# Nanobody edits at a helix and strand of an archaeal CRM domain

A lone cysteine, set in a helix beside a β-strand, marked the site examined on the target, a CRM domain-containing protein from Archaea. The structures and effects described here were computed with a structural model and, though plausible, have not been verified by measurement.

Target sequence: MVEHSLHIQLGKNGVTDNFIETLKLHFKNHGVVRISVLKSATRDKTELKKWCERILSGLGKNYTIKTIGYTVIVKKWRKDVRK

Starting nanobody: QVQLVESGGGLVQAGGSLRLSCAASGRTFNIQIMGWYRQAPGKQRELVAAINSDGSTKYGDFVKGRFTISRGNAKNTVYLQMNSLSVEDTAVYYCAASLLAIDDGIQDSDDFYHYWGQGTQVTVSS

Predicted starting complex, target first:
């Protein structure tokens, strides 16, 4: 059985409200989503930074984002459930 | 989720020193960057200093070697040692924290900071 990587792409439409809603759905069952930013979307680091902030704003402060080149790694952090 | 509390502000003579502290509490594991911004009346908020979890730092151009940011032993406290203070340093100083780590360095735009303290006043008299 091959487990699918939770890997999605960000294309020329950029970070839309629909993209953010899709991310929220993914995070119902996953703790980490990796986003490959396609060349058709951007290769401008300034735009990438703005898109990362837009994603974080849409998801909320229970998430963190880091980048490695044009891969955006979004991690969901759980609230304290128990000690 | 994260509370930031500044301390150490006050009135100081020009040429003097102050040490600011910022304590983070709550869910601090996910903070990537902590730092200090300042805002004087009628001016935009500007980066003073920031420190990444990897220990790398960035300073505002106006700092000119006079200030030093450091982390405490528990990594949820940052300090700003301010030396050679002048009247132009008078401002409210805010602790800030970022949940976003971009691989090309520390960002100086305040849009990239997600938690903010209430601020501590620093007043430098001539």
């Amino acid at each position: 059985m091959v487990e699918h990587s939770l890997h999605i792409q960000l294309g020329k439409n950029g970070v839309t409200d629909n993209f953010i809603e899709t991310l929220k759905l993914h995070f119902k069952n996953h703790g980490v989503v990796r986003i490959s930013v396609l060349k058709s979307a951007t290769r401008d680091k300034t735009e990438l930074k703005k898109w990362c902030e837009r994603i974080l704003s849409g998801l909320g402060k229970n998430y963190t984002i880091k980048t490695i080149g044009y891969t955006v790694i979004v991690k969901k952090w759980r609230k304290d459930v128990r000690k | 989720q994260v509370q930031l509390v500044e301390s150490g502000g006050g009135l100081v003579q020009a040429g003097g020193s102050l040490r600011l502290s910022c304590a983070a509490s709550g869910r601090t594991f996910n903070i990537q960057i902590m730092g200090w911004y300042r805002q004087a009346p009628g001016k935009q908020r500007e980066l003073v200093a920031a420190i990444n979890s990897d220990g790398s730092t960035k300073y505002g151009d106006f700092v000119k070697g006079r200030f030093t940011i450091s982390r405490g032993n528990a990594k949820n406290t940052v300090y700003l040692q301010m030396n050679s203070l002048s009247v132009e340093d008078t401002a409210v100083y805010y602790c800030a924290a970022s949940l976003l780590a971009i691989d090309d360095g520390i960002q100086d735009s305040d849009d990239f900071y997600h938690y903010w303290g209430q601020g501590t006043q620093v007043t430098v008299s001539s």

Numbering is sequential along each chain and follows no antibody scheme. The binder's CDR3 paired with the target strand at Ile65 and Thr67 and lay against the helix bearing Lys45, Lys49, Cys52, Glu53 and Leu56. CDR1 reached the target loop from Trp77 to Asp80. Each step was made from, and compared with, the best design so far, called the reference.

## The CDR1 edge and the helix face

Step 1 made R27Q+Y115K, and predicted affinity fell. Binder Arg27 had formed a salt bridge with target Asp80, while Tyr115 had rested against target Lys61. The variant could not be placed reliably, but losing a charge pair and bringing two lysines together were both plausible costs.

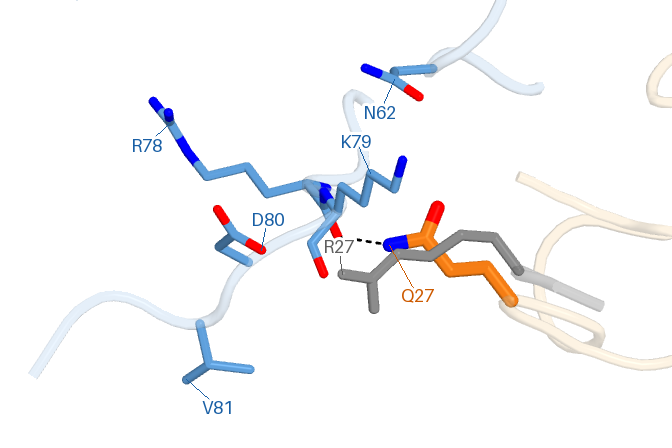
R27Q near target Lys79 and Asp80, with the old side chain in gray, the new one in orange and target residues in blue. In every panel, a dashed line is a polar contact in that particular model; the discussion ignores those that don't recur across predictions.

With I102D+Q107E in step 2, the modelled interaction got weaker. Binder Ile102 had touched target Lys49 and Cys52, and Gln107 had hydrogen-bonded to that lysine. The new arrangement was uncertain. Although acids can pair with lysine, a carboxylate may have been a poor substitute for nonpolar contact beside the cysteine.

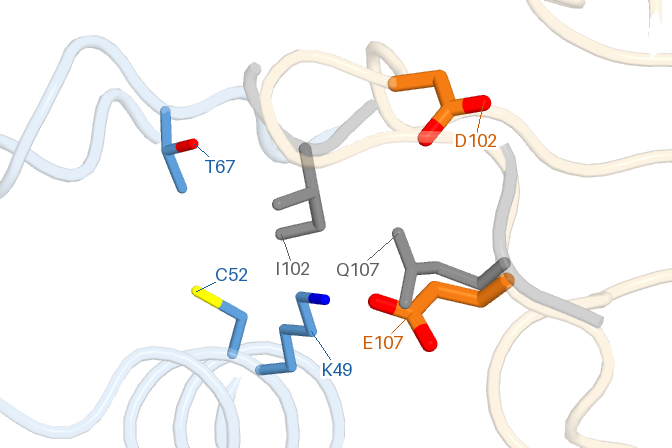
I102D+Q107E laid onto the reference pose, with target Lys49, Cys52 and Thr67.

Step 3 combined N30F+F112H, and the predicted effect was negative. Binder Asn30 had sat against target Thr64 and Trp77, and Phe112 against target Lys49 and Glu53. Without a dependable model of the variant, added bulk in CDR1 could not be weighed against a smaller, more polar ring at the helix.

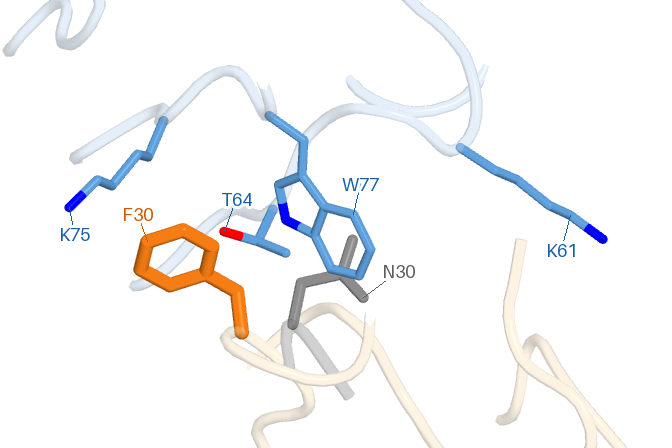
N30F beside target Thr64 and Trp77.

R27L+F112W, in step 4, was predicted to be damaging. Leucine could not reproduce the binder's salt bridge to target Asp80, and tryptophan needed more room beside target Lys49 and Glu53. Either might have mattered, but the binding geometry was unresolved. The starting design remained the reference.

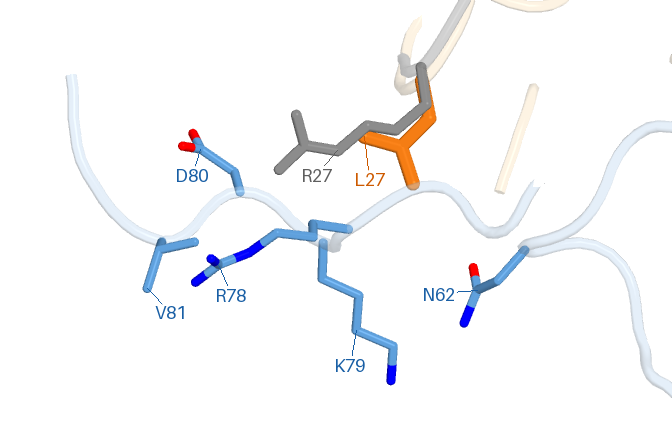
R27L laid onto the reference pose, near target Arg78, Lys79 and Asp80.

Step 5 made L100I+F112D, and predicted affinity rose sharply. Binder Leu100 had contacted target Cys52 and Ile65, whereas Ile100 lay along the helix against Cys52, Glu53 and Leu56. Binder Asp112 kept the contact with target Lys49 and added a salt bridge to it, despite sitting near the like charge of Glu53.

Elsewhere, binder Leu99 reached target Leu56, and Asp103 and Tyr115 gained hydrogen bonds to the target backbone at Thr67 and Lys61, respectively. Binder Ile102 left the cysteine, and Gln107 lost its hydrogen bond to target Lys49. A closer fit to the helix and the new charge pair could each have contributed. Both edits were carried forward.

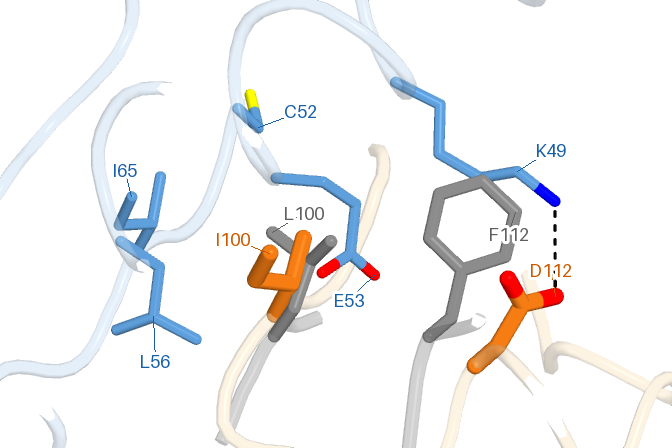
L100I+F112D among target Lys49, Cys52, Glu53, Leu56 and Ile65.

## The paired strand and its flanks

In step 6, G26A+A101S was predicted to be advantageous. Binder Gly26 had only grazed target Asp80, while alanine settled against it, and nearby Thr28 gained a hydrogen bond to the backbone of target Arg78. Binder Ser101 kept the main-chain pairing with target Ile65 and Thr67. The visible gains lay in CDR1, although neither edit was tested alone. Both entered the reference.

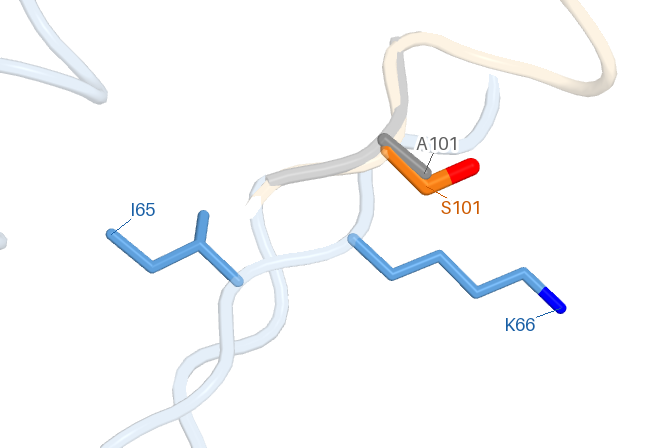
A101S alongside target Ile65 and Lys66.

Step 7 made A26H+S101W, and predicted affinity decreased. Binder Trp101 preserved the pairing and leaned on target Lys66, but His26 found no stable partner. Binder Gln32 gained contacts on the strand, while Thr28, Asp103 and His114 lost hydrogen bonds involving backbone atoms. The larger side chains may have shifted both loops at a cost the new contacts did not repay.

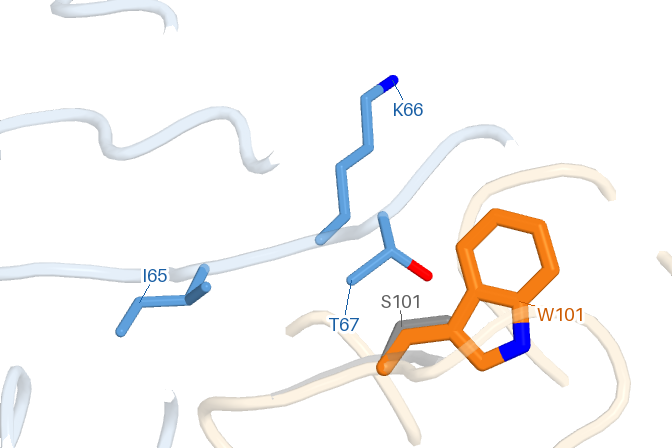
S101W alongside target Ile65, Lys66 and Thr67.

D103L+H114R followed in step 8, with a strongly negative predicted effect. Binder Asp103 had formed a salt bridge with target Lys45 and hydrogen bonds with Thr67 and the Gly69 backbone. Binder His114 had hydrogen-bonded to target Glu53 and Lys61 and touched Leu56. No trustworthy complex emerged. Leucine could not supply the carboxylate's interactions, and arginine may have fitted the histidine's place poorly.

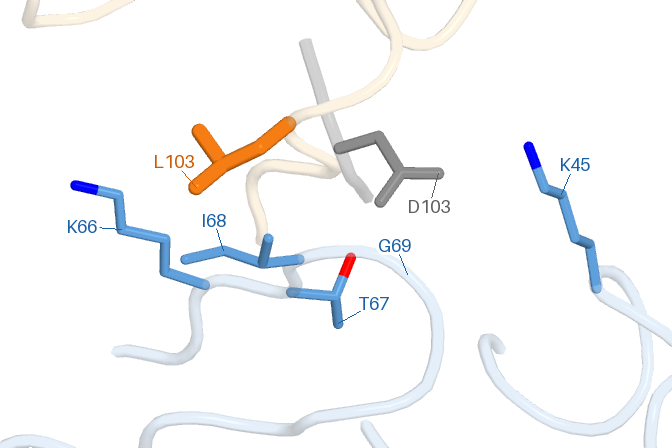
D103L near target Lys45, Thr67 and Gly69.

Step 9 paired A26R+D103V, and the modelled interaction got much weaker. Binder Val103 kept a main-chain bond to target Thr67 and lay against Lys66 through Ile68, but lost the links to Lys45 and Gly69. Binder Arg26 scarcely reached target Asp80, and Thr28, His114 and Tyr115 lost hydrogen bonds. Binder Asp104 picked up the salt bridge to Lys45, apparently without making up the loss.

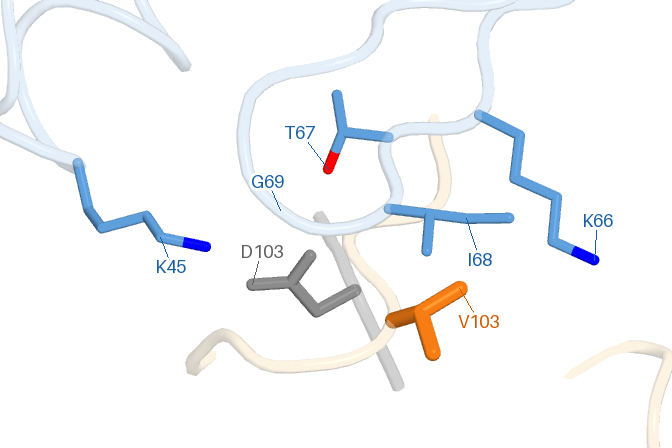
D103V beside target Lys45 and the stretch from Lys66 to Gly69.

## The helix and the surrounding loops

After A26N+H114M in step 10, predicted affinity fell steeply. Binder Met114 still touched target Leu56 but lacked the histidine's hydrogen bonds to Glu53 and Lys61. Binder Asn26 made no lasting contact, and Tyr115 lost its bond to the target backbone. This suggested that nonpolar contact alone was insufficient at position 114, though the CDR1 edit may have shared the cost.

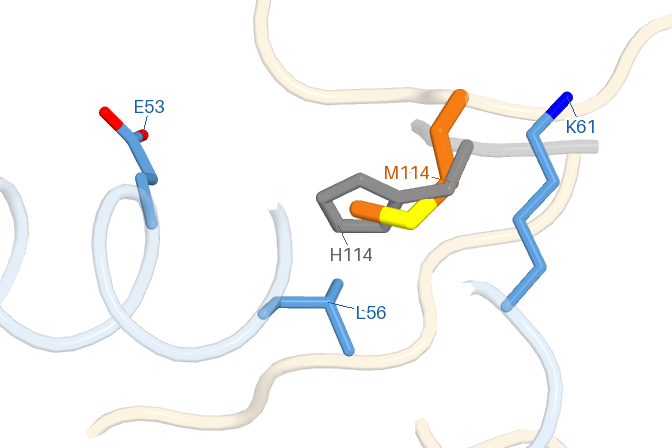
H114M with target Glu53, Leu56 and Lys61.

Step 11, N30T+D112W, was predicted to be highly damaging. Binder Trp112 stayed against target Lys49 without the salt bridge, and Thr30 only brushed target Trp77, where asparagine had packed. Hydrogen bonds from binder His114 and Tyr115 to target Lys61 also disappeared. Together with steps 3 to 5, this was consistent with a small acid suiting position 112 better than a ring.

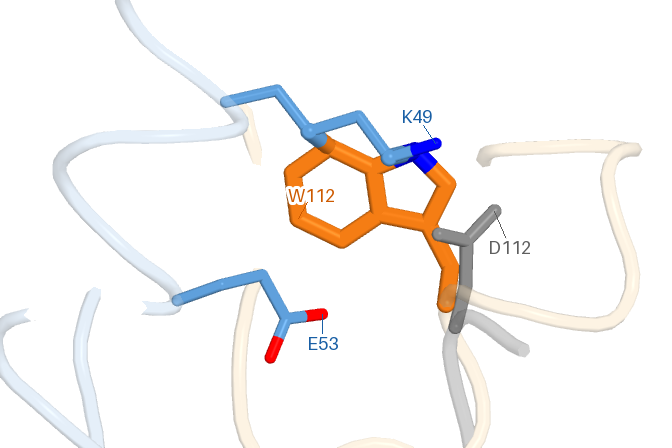
D112W next to target Lys49 and Glu53.

Step 12 made A26G+I102D, and predicted affinity decreased greatly. The edits removed the binder's methyl group at target Asp80 and its hydrocarbon contact with Lys49, and the variant's placement was uncertain. Earlier references had accommodated Gly26, whereas Asp102 had also accompanied a decline in step 2, so the aspartate was the likelier cause.

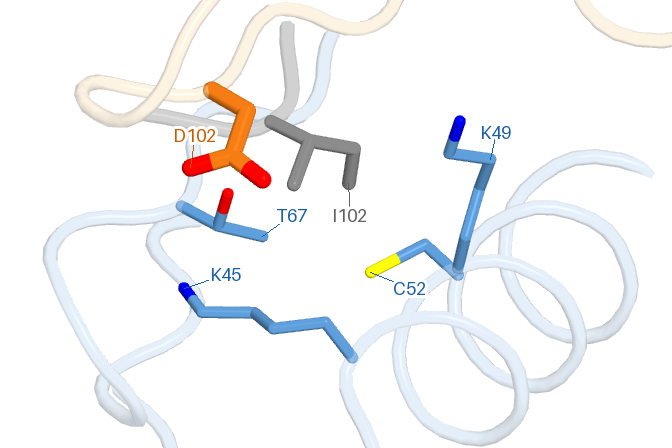
I102D among target Lys45, Lys49, Cys52 and Thr67.

For L99I+D103E in step 13, the predicted effect was strongly negative. Binder Leu99 had contacted target Leu56 and Lys61 while pairing with the Ile65 backbone, and Asp103 had linked target Lys45, Thr67 and Gly69. The new contacts could not be established. Because both edits preserved chemical class, side-chain branching or length probably mattered at one or both positions.

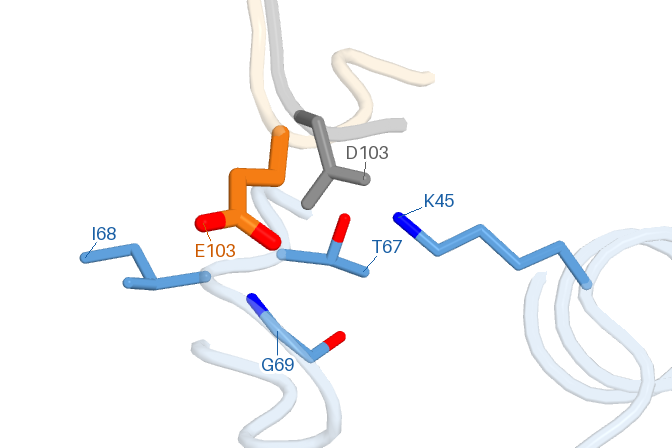
D103E near target Lys45, Thr67, Ile68 and Gly69.

Step 14 introduced T28D+F29V, and the modelled interaction weakened. Binder Asp28 lost the threonine's hydrogen bond to the backbone of target Arg78 and merely skimmed that loop. Binder Phe29 had spanned target Asn62, Thr64 and Trp77, but valine reached only Trp77. Reduced CDR1 coverage was a likely explanation, even though Gln32 gained contact with target Thr64.

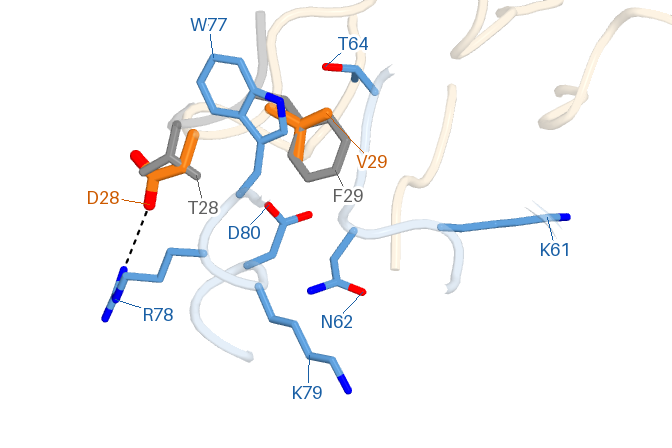
T28D+F29V facing target Asn62, Thr64, Trp77 and Arg78.

## The groove between helix and strand

Q32S+I102F, in step 15, was predicted to be tolerated, with essentially no net change. Binder Ile102 had touched only target Lys49, while phenylalanine also reached Cys52 and Thr67, and binder Ile100 and Asp103 added packing on the strand. However, binder Ser32 gave up the glutamine's contact with target Lys66, Asp112 lost its salt bridge, and Asp103 lost a main-chain bond. Gains and losses may have cancelled, and the reference was unchanged.

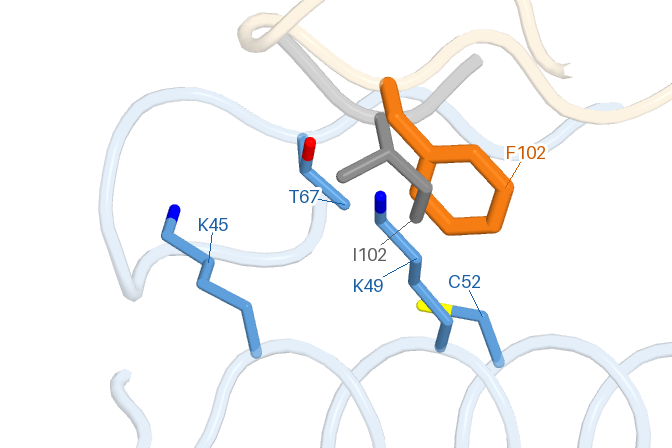
I102F among target Lys49, Cys52 and Thr67.

Step 16 made Q32E+I102Y, and predicted affinity increased. Binder Tyr102 covered target Lys49, Cys52 and Thr67, as phenylalanine had, and also hydrogen-bonded to the Lys49 backbone. Binder Glu32 lay against target Thr64 instead of Lys66. Ile100 and Asp103 of the binder again added strand packing, while Asp112 lost its salt bridge and Asp103 a hydrogen bond to target Thr67. The tyrosine hydroxyl could explain the advantage over step 15, but position 32 differed too. Both edits were kept.

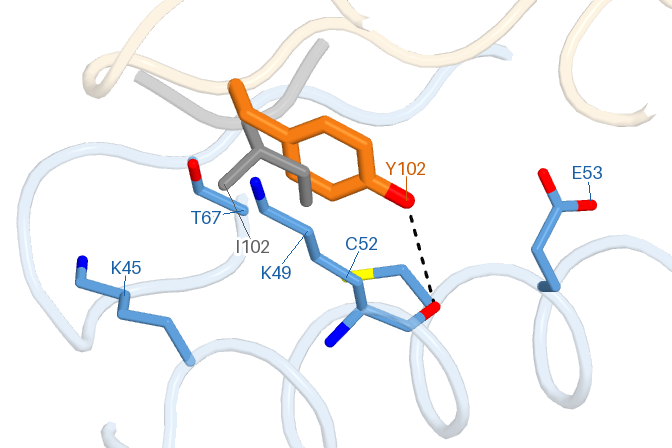
I102Y among target Lys49, Cys52, Glu53 and Thr67.

With E32D+I100V in step 17, predicted affinity fell sharply. Each edit removed a methylene group. Binder Asp32 no longer held contact with target Thr64, and Val100 retained target Ile65 but lost Cys52, Glu53 and Leu56. Binder Ser101 gained contact with target Lys66, and Asp112 was no longer close to target Glu53, yet the shortened reach seemed to outweigh both changes. Neither edit was retained.

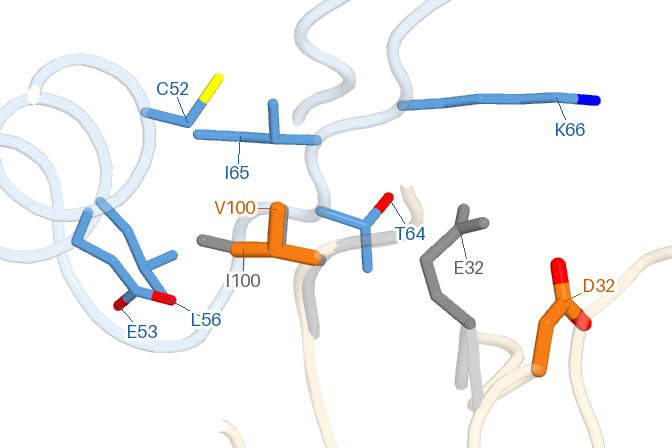
E32D+I100V with target Cys52, Glu53, Leu56, Thr64 and Ile65.

## The whole interface

The best design overall came from step 16 and carried G26A+Q32E+L100I+A101S+I102Y+F112D. Its interface was modelled with confidence, and its predicted interaction was far stronger than that of the starting nanobody.

Final sequence: QVQLVESGGGLVQAGGSLRLSCAASARTFNIEIMGWYRQAPGKQRELVAAINSDGSTKYGDFVKGRFTISRGNAKNTVYLQMNSLSVEDTAVYYCAASLISYDDGIQDSDDDYHYWGQGTQVTVSS

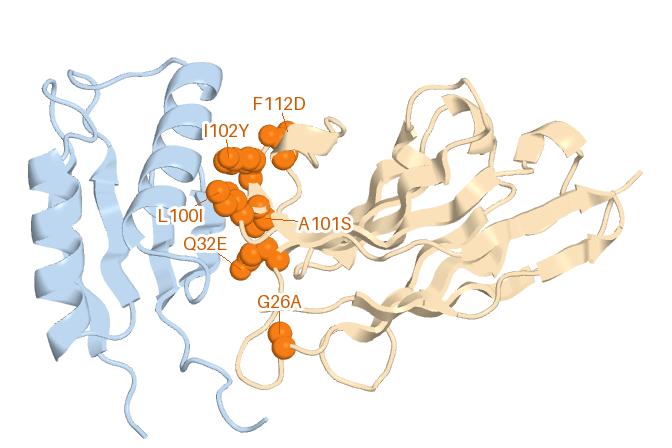
The whole final complex, with the target in pale blue, the binder in pale orange and side chains that differ from the start as orange spheres.

The predictions favored a CDR3 that paired with the target strand through the backbones of residues 99 and 101 while filling the space beside Cys52. Leucine suited binder position 99, isoleucine spanned helix and strand at 100, a small residue sufficed at 101, and tyrosine offered both a ring and a hydrogen bond at 102. The favored polar anchors were binder Asp103, facing target Lys45 and Gly69, and His114, facing Glu53. Aspartate was preferred at 112, although its salt bridge did not persist in the best design. In CDR1, the models favored a small alanine at 26, Arg27 and Thr28 along the target's terminal loop, Phe29 and Asn30 against target Trp77, and Glu32 reaching target Thr64.

Because all edits came in pairs, these single-position preferences remained inferences. On that basis, the predictions argued against an acid at binder position 102, replacing Asp103 or His114, bulky side chains at 26, 101 or 112, and shortening the residues at 29, 32 or 100.